The target is a DNA ligase D 3'-phosphoesterase domain-containing protein from an Acidobacteriota bacterium.

Target sequence: MVSRFKVHRHRTGRPHFDLRVIEGDRLRNWSLLRQPPVRSGERRLAVERESLAAADLDRRSFHEEAFGDGDVTTWDEGEVSVTLIGANKLVLDFQGTRLNGRYEIRRLRWYPGNRWLLLKA

Starting nanobody, numbered sequentially along the chain: QVQLVESGGSLVQPGGSLRLSCAASGRTSSIAPIGWFRQAPGKEREFVAAIFWKSGRTNYADSAKGRFTLSRDNTKNTVYLQMNSLKPDDTAVYYCAALVIDESSDDGNILIYWGQGTQVTVSS

Structure prediction before any mutation:
């Protein structure tokens, strides 16, 4: 299914990236402490946060907007084809400027929390 | 590189017990969680249990809670899965798996290593 995504870069406080992907009527939300993978074979830890409504893709969170005097920038955005493989894996075909091509994000089942591995194929 | 070698799989009767071992070798200092997955015929590989090497914290799948206990021997880089009250549904190939985080890498290199598996069969 073709969908939309955005990646925001946060430079202050605890620097990180937020990857947000529309899946159906919800906006999936992963935080990464490192830049998302841009080269094949790169792998990143991602922590899933509470999902938002799909309509919120173009809106920063209230806290981000309250702190955003240049602290939050759009790092990438575009279309993405999303394929669900059970509850613990997504195949993501990004069509962004920096994120392009086939990616996988899969839950790290060793952990009791919402830790995932984002991999560019 | 990390190598994982499982042992202890066998045929047991329902209600029986079995202890699996996983010996880790190689660059074992970078192992974060290590544990067990299993795959029954015709099913996807599923998580069973994991232990975090430094903290000793454990995480169990619902199917394992109360019946299986994961432990470690720090001196031998070995983890054990004690399986009690075994049921036919526990029949599977059991795989040891470790997640390695190389904190010396700028990109937080994350690797997953798998053993070859050991067969557990629960049958009367």

All structures and binding effects here are computed predictions, not measurements.

## Variant 1: all three loops

With P33I/K54R/D107E, is predicted binding tightened or loosened?

Prediction: Tightened, by the look of it.

In CDR3, D107 only grazes the target, whereas the longer E107 forms a salt bridge with target R34. Nearby, binder N109 gains hydrogen bonds to target R43 and R44. In CDR1, I33 keeps proline's contact with target W110 but loses Y111, while position 54 in CDR2 stays out of contact. The new polar bonds may explain the gain, though no mutation is isolated. This becomes the working design.

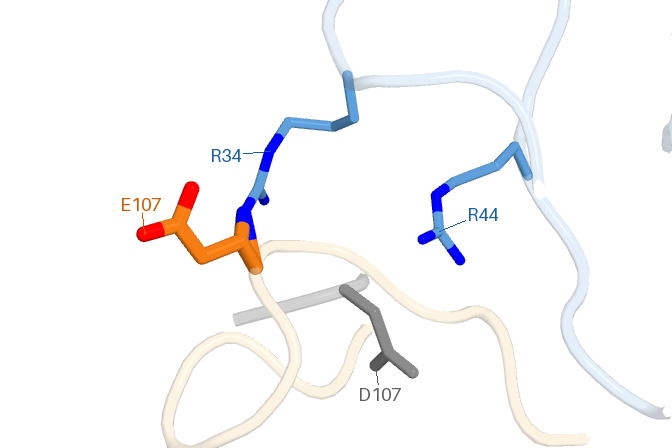
D107E near target R34 and R44, with the old side chain gray, the new one orange and target residues blue. Dashes in these pictures mark polar contacts in a single prediction; the text counts only contacts that most of the models share.

## Variant 2: proline returns

Is I33P/R57T/E107N a predicted improvement over the working design?

Prediction: No, it's a step backward.

P33 recovers its contact with target Y111, but T57 loses arginine's faint touch there. Neutral N107 gives up the salt bridge to target R34, one plausible cost among the three changes.

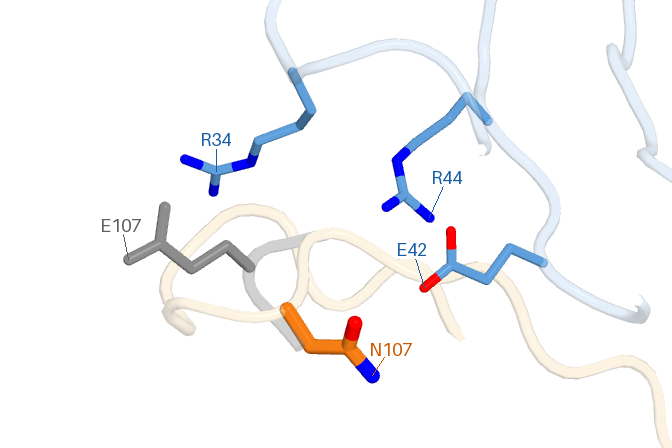
E107N with target R34, E42 and R44.

## Variant 3: CDR2 and CDR3

Does A50R/R57K/E107S/I110W raise modelled binding?

Prediction: It doesn't; it lowers it sharply.

The complex cannot be modelled confidently, so only the old contacts offer clues. Small A50 lies against target W110, and I110 pairs backbone to backbone with target R43 on a strand. Arginine and tryptophan may be too large for these places, and S107 cannot keep the salt bridge.

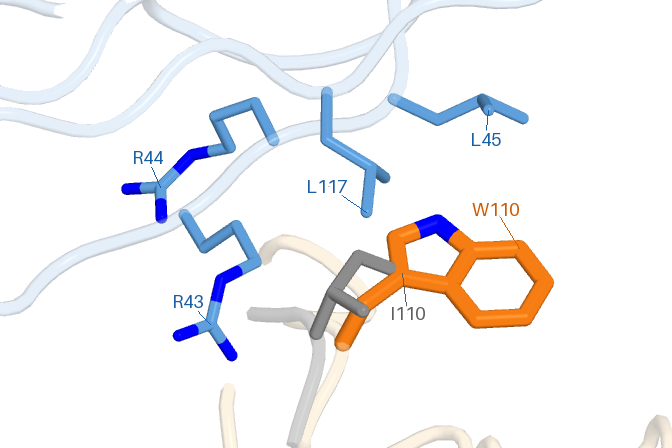
I110W overlaid on the working design's pose, with target R43, R44, L45 and L117.

## Variant 4: resizing CDR3 side chains

R57Q/L99V/I110Y: keep or toss, going by the model?

Prediction: Toss; binding worsens greatly.

No reliable pose emerges. Shortening L99 could withdraw packing from target W110, while a tyrosine ring at 110 could crowd the target strand at R43 and R44.

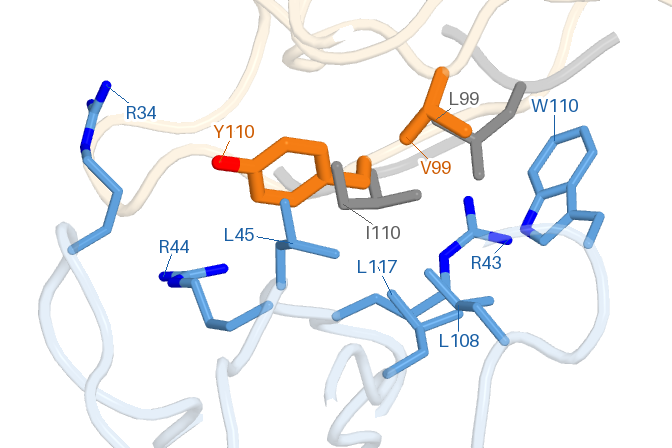
I110Y and L99V among target residues including R43, R44, L45 and W110.

## Variant 5: exchanging polar and nonpolar

In the model, does N59L/I110W/I112Q tighten or loosen the complex?

Prediction: It loosens it substantially.

The nanobody's placement becomes uncertain. Leucine cannot supply the side-chain hydrogen bond that N59 makes to the backbone of target W110. Both isoleucines resting on target R43 also change, one to a bulky ring and one to a polar amide, so several contacts may suffer together.

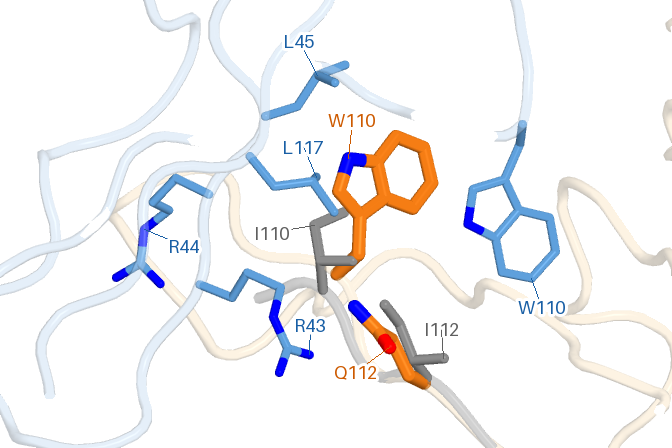
I110W and I112Q overlaid on the working design's pose, near target R43, R44 and W110.

## Variant 6: alanine at 100

Compared with the working design, does V100A have improved predicted binding?

Prediction: Yes, binding improves.

Neither valine nor alanine at this CDR3 position steadily touches the target, so direct contacts don't explain the result. Binder I110 gains packing against target L45, suggesting that the loop settles differently. V100A joins the working design.

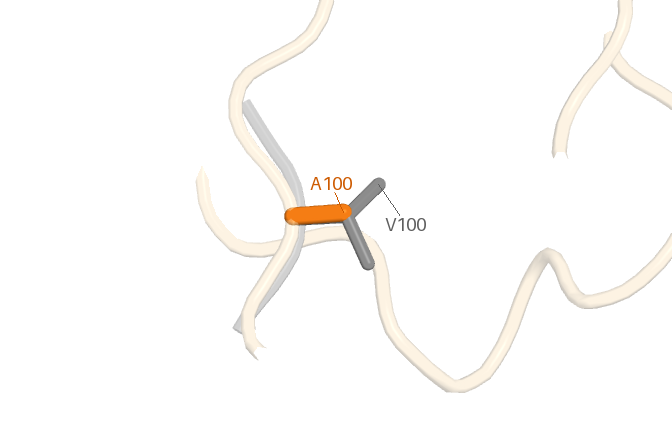
V100A, with no target residue close enough to draw.

## Variant 7: histidine at 109

With N109H, is computed binding tightened or loosened?

Prediction: Loosened, by the look of it, and by a lot.

N109 rests against target E42 and hydrogen-bonds to R44 and the backbone of R43. Histidine keeps the E42 and R43 contacts and adds a bond to the backbone of target G41, but loses R44. The small amide apparently suits this strand in a way the ring cannot match.

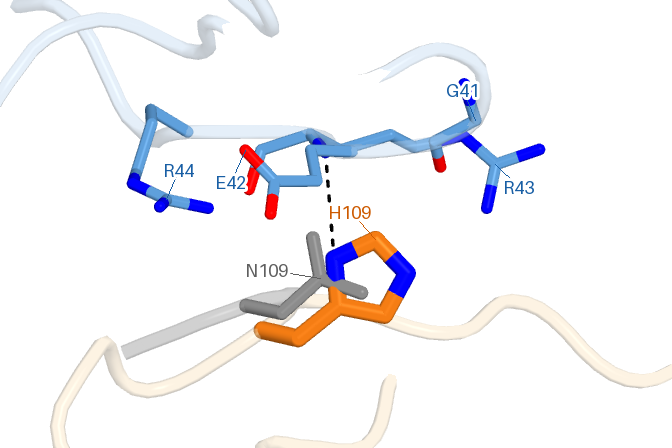
N109H with target G41, E42, R43 and R44.

## Variant 8: CDR1 and CDR2

Is G35R/F52H/R57H/N59S expected to improve on the working design?

Prediction: No, it's a large step backward.

The model finds no convincing arrangement. G35 sits at the edge of target W110, where arginine may not fit. In the working design, F52, R57 and N59 all lean on target Y111, so much of that ring's surroundings changes at once.

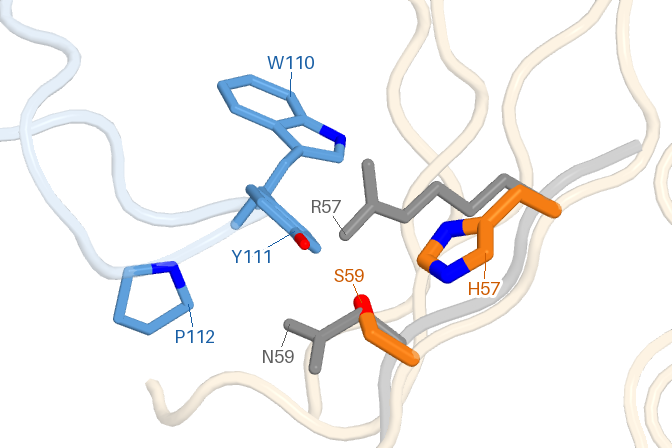
R57H and N59S overlaid on the working design's pose, with target W110, Y111 and P112.

## Variant 9: around target Y111

Does A32R/F52Q/R57T raise predicted binding?

Prediction: It doesn't; binding is about flat.

Q52 packs against target Y111 as phenylalanine does, so an aromatic ring seems optional here. T57 loses arginine's hydrogen bond and packing with Y111, but also removes a positive charge near target R115. Meanwhile R32 brushes Y111 and I33 gains contact with it. Gains and losses may cancel, and the working design stays unchanged.

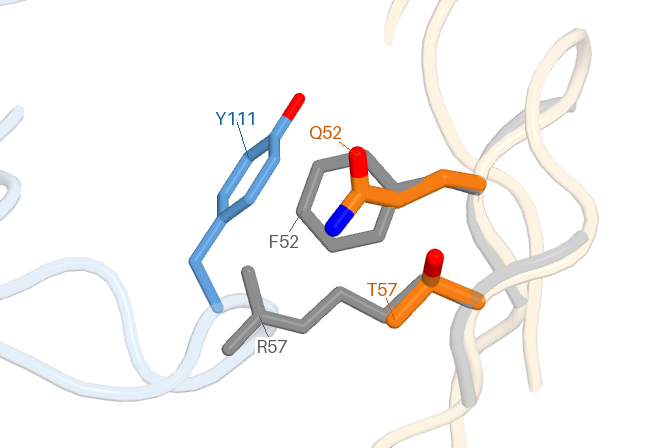
F52Q and R57T beside target Y111.

## Variant 10: two lysines and two related residues

R57K/L99I/G108K/N109Q: keep or toss, on computed binding?

Prediction: Toss; binding falls steeply.

There is no trustworthy pose to inspect. Glutamine preserves the amide of N109, but its extra length could misplace the bonds to target R43 and R44. K108 also puts a positive charge where glycine lies near target R34 and R43.

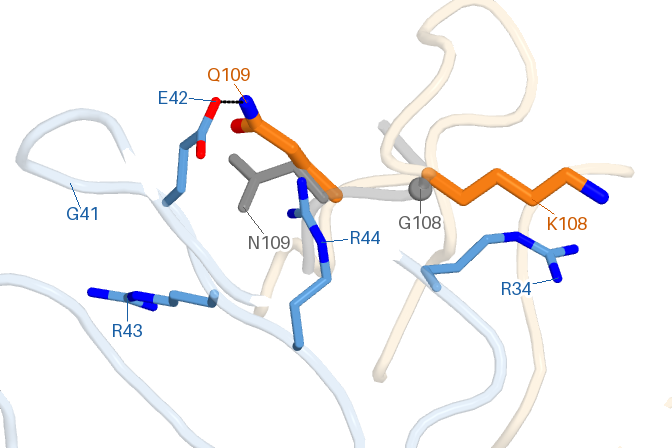
N109Q and G108K with target R34, G41, E42, R43 and R44.

## Variant 11: beside the target's aromatic pair

Does I33S/G35D/F52W tighten or loosen the modelled complex?

Prediction: It loosens it severely.

The new contacts cannot be assigned with confidence. Serine removes the hydrophobic bulk that I33 sets against target W110, and D35 introduces a charge beside the same ring. W52 may also be too large next to target Y111.

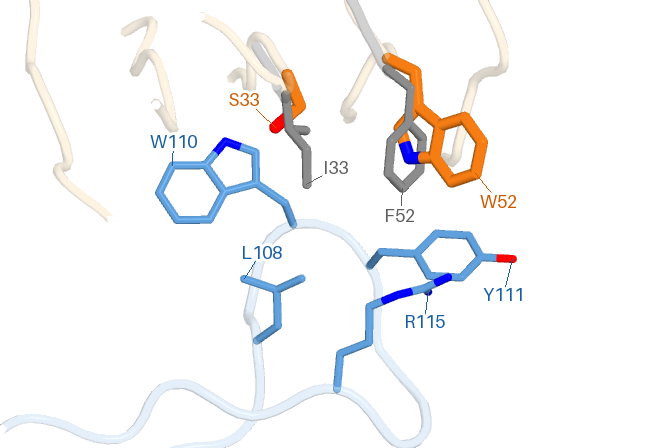
F52W and I33S overlaid on the working design's pose, with target L108, W110, Y111 and R115.

## Variant 12: a shorter acid

Compared with the working design, does E107D improve modelled binding?

Prediction: No, binding is on a par.

By now E107 only skims target R34 and R44, without its earlier salt bridge, and D107 rests against R44. Either acid seems acceptable, which cautions against crediting D107E alone for the first variant's gain. The working design keeps E107.

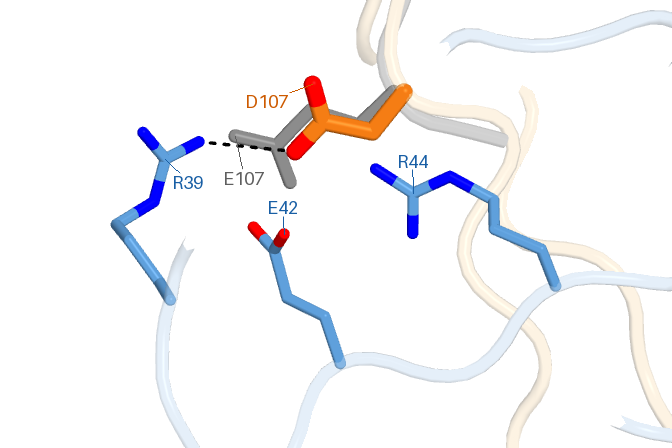
E107D with target R39, E42 and R44.

## Variant 13: three neighbours and a tyrosine

With F52Y/I110P/L111A/I112L, is predicted binding tightened or loosened?

Prediction: Much loosened, by the look of it.

No dependable complex is found. I110 normally contacts target R43, R44, L45 and L117 while pairing with the R43 backbone. Proline lacks a backbone NH and restricts the chain's shape, so it could break that pairing. L112 may also alter packing against target R43 and W110.

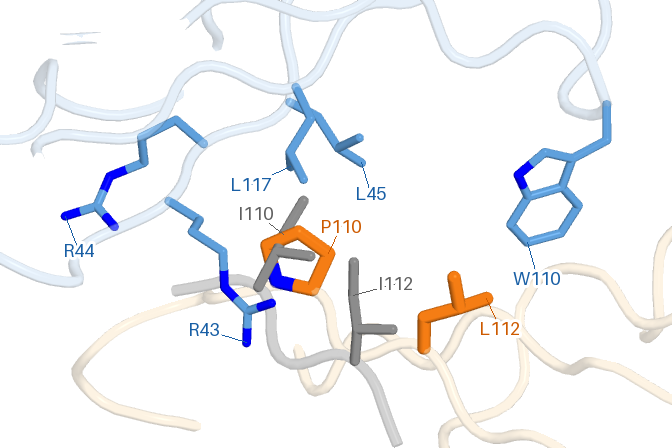
I110P and I112L with target R43, R44, L45, W110 and L117.

## Variant 14: larger rings, fewer charges

Is A50F/F52W/E103Q/E107Q a computed improvement over the working design?

Prediction: No, it's a long step backward.

The model cannot place this variant reliably. Larger side chains at 50 and 52 could collide with target W110 and Y111. Neutral Q103 also cannot reproduce the salt bridge between E103 and target R34.

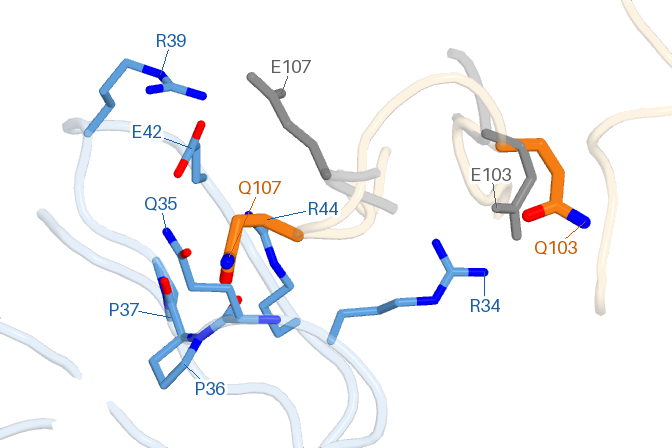
E107Q and E103Q overlaid on the working design's pose, near target R34, Q35, R39 and R44.

## Variant 15: revisiting 32 and 52

Does A32R/F52Q/I101V/S104D raise expected binding?

Prediction: It does.

Again R32 brushes target Y111, Q52 packs against it, and I33 gains contact with it. Binder N59 picks up target P112 and a bond to the backbone of R109, while binder F37 and R45 lose R109 and binder R57 loses its packing on Y111.

Neither 101 nor 104 makes steady contact before or after. Since A32R/F52Q comes out level when paired with R57T, the difference may lie in retaining R57 or in indirect CDR3 effects. All four mutations enter the working design.

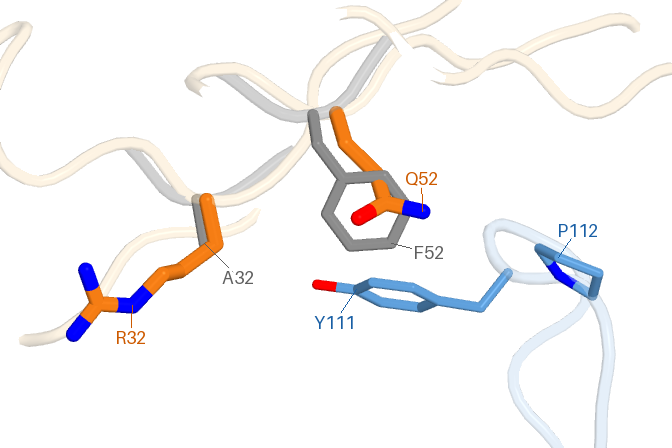
F52Q and A32R with target Y111 and P112.

## Variant 16: changes facing loop and strand

G35N/R57W/L99V/N109R: keep or toss, according to the model?

Prediction: Toss; binding is far worse.

The pose is too uncertain to read. R109 would replace the binder's hydrogen-bonding amide with a long, positive side chain beside target R43 and R44. N35 and V99 could also disturb the fit around target W110.

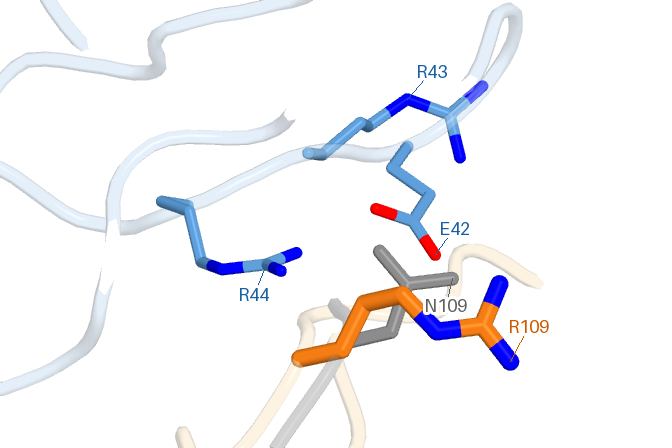
N109R overlaid on the working design's pose, with target E42, R43 and R44.

## Variant 17: alanine at 33

In the model, does I33A tighten or loosen the complex?

Prediction: It loosens the complex.

Alanine still touches target W110 and Y111, so no partner is lost. Isoleucine probably covers the rings more fully, which also fits the decline of the earlier variant containing I33P. I33 stays.

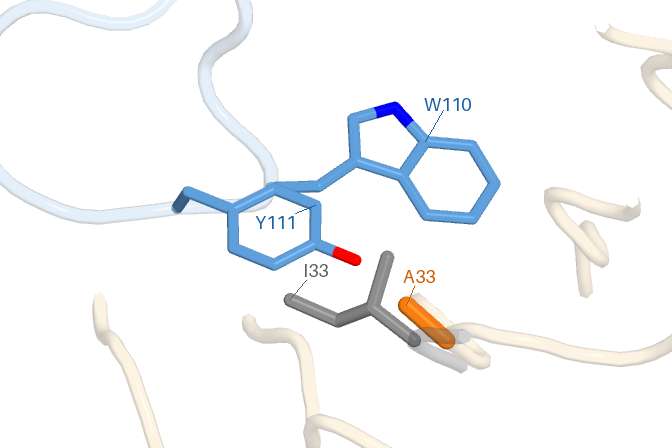
I33A with target W110 and Y111.

## What the predictions favor

The best design is variant 15, carrying A32R/P33I/F52Q/K54R/V100A/I101V/S104D/D107E relative to the start. It is predicted to bind far better than the starting nanobody, with moderate confidence in the modelled interface.

Final sequence: QVQLVESGGSLVQPGGSLRLSCAASGRTSSIRIIGWFRQAPGKEREFVAAIQWRSGRTNYADSAKGRFTLSRDNTKNTVYLQMNSLKPDDTAVYYCAALAVDEDSDEGNILIYWGQGTQVTVSS

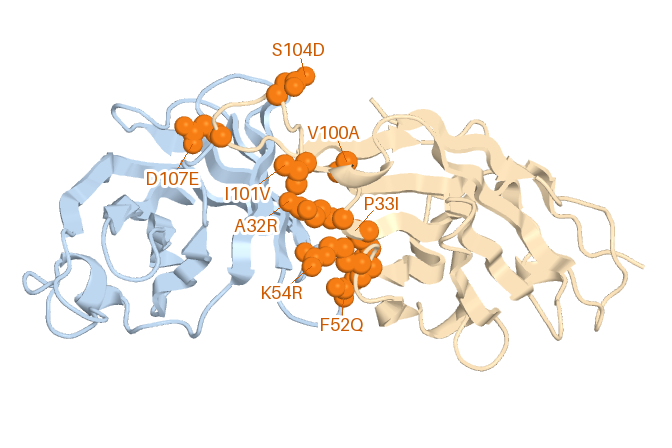
The final complex, with the target pale blue, the binder pale orange and side chains that differ from the start as orange spheres.

The predictions favor a binder that holds two patches. Around the target loop bearing W110, they favor hydrophobic packing from I33, L99, I112 and framework F37 and F47, with small residues at 35, 50 and 97. Binder position 52 accepts phenylalanine or glutamine against target Y111, and N59 offers an amide to the loop's backbone.

Along the target strand from E42 to L45, they favor asparagine at binder position 109 for its hydrogen bonds, and isoleucine at 110 for backbone pairing and packing that extends to target L117. Either acid suits position 107 near the target's arginines.

The clearest things to avoid are N109H and I33A, each predicted to weaken binding alone. Evidence from combined mutations also argues, less directly, against enlarging 35 or 50, putting an aromatic residue or proline at 110, and adding positive charge at 108 or 109.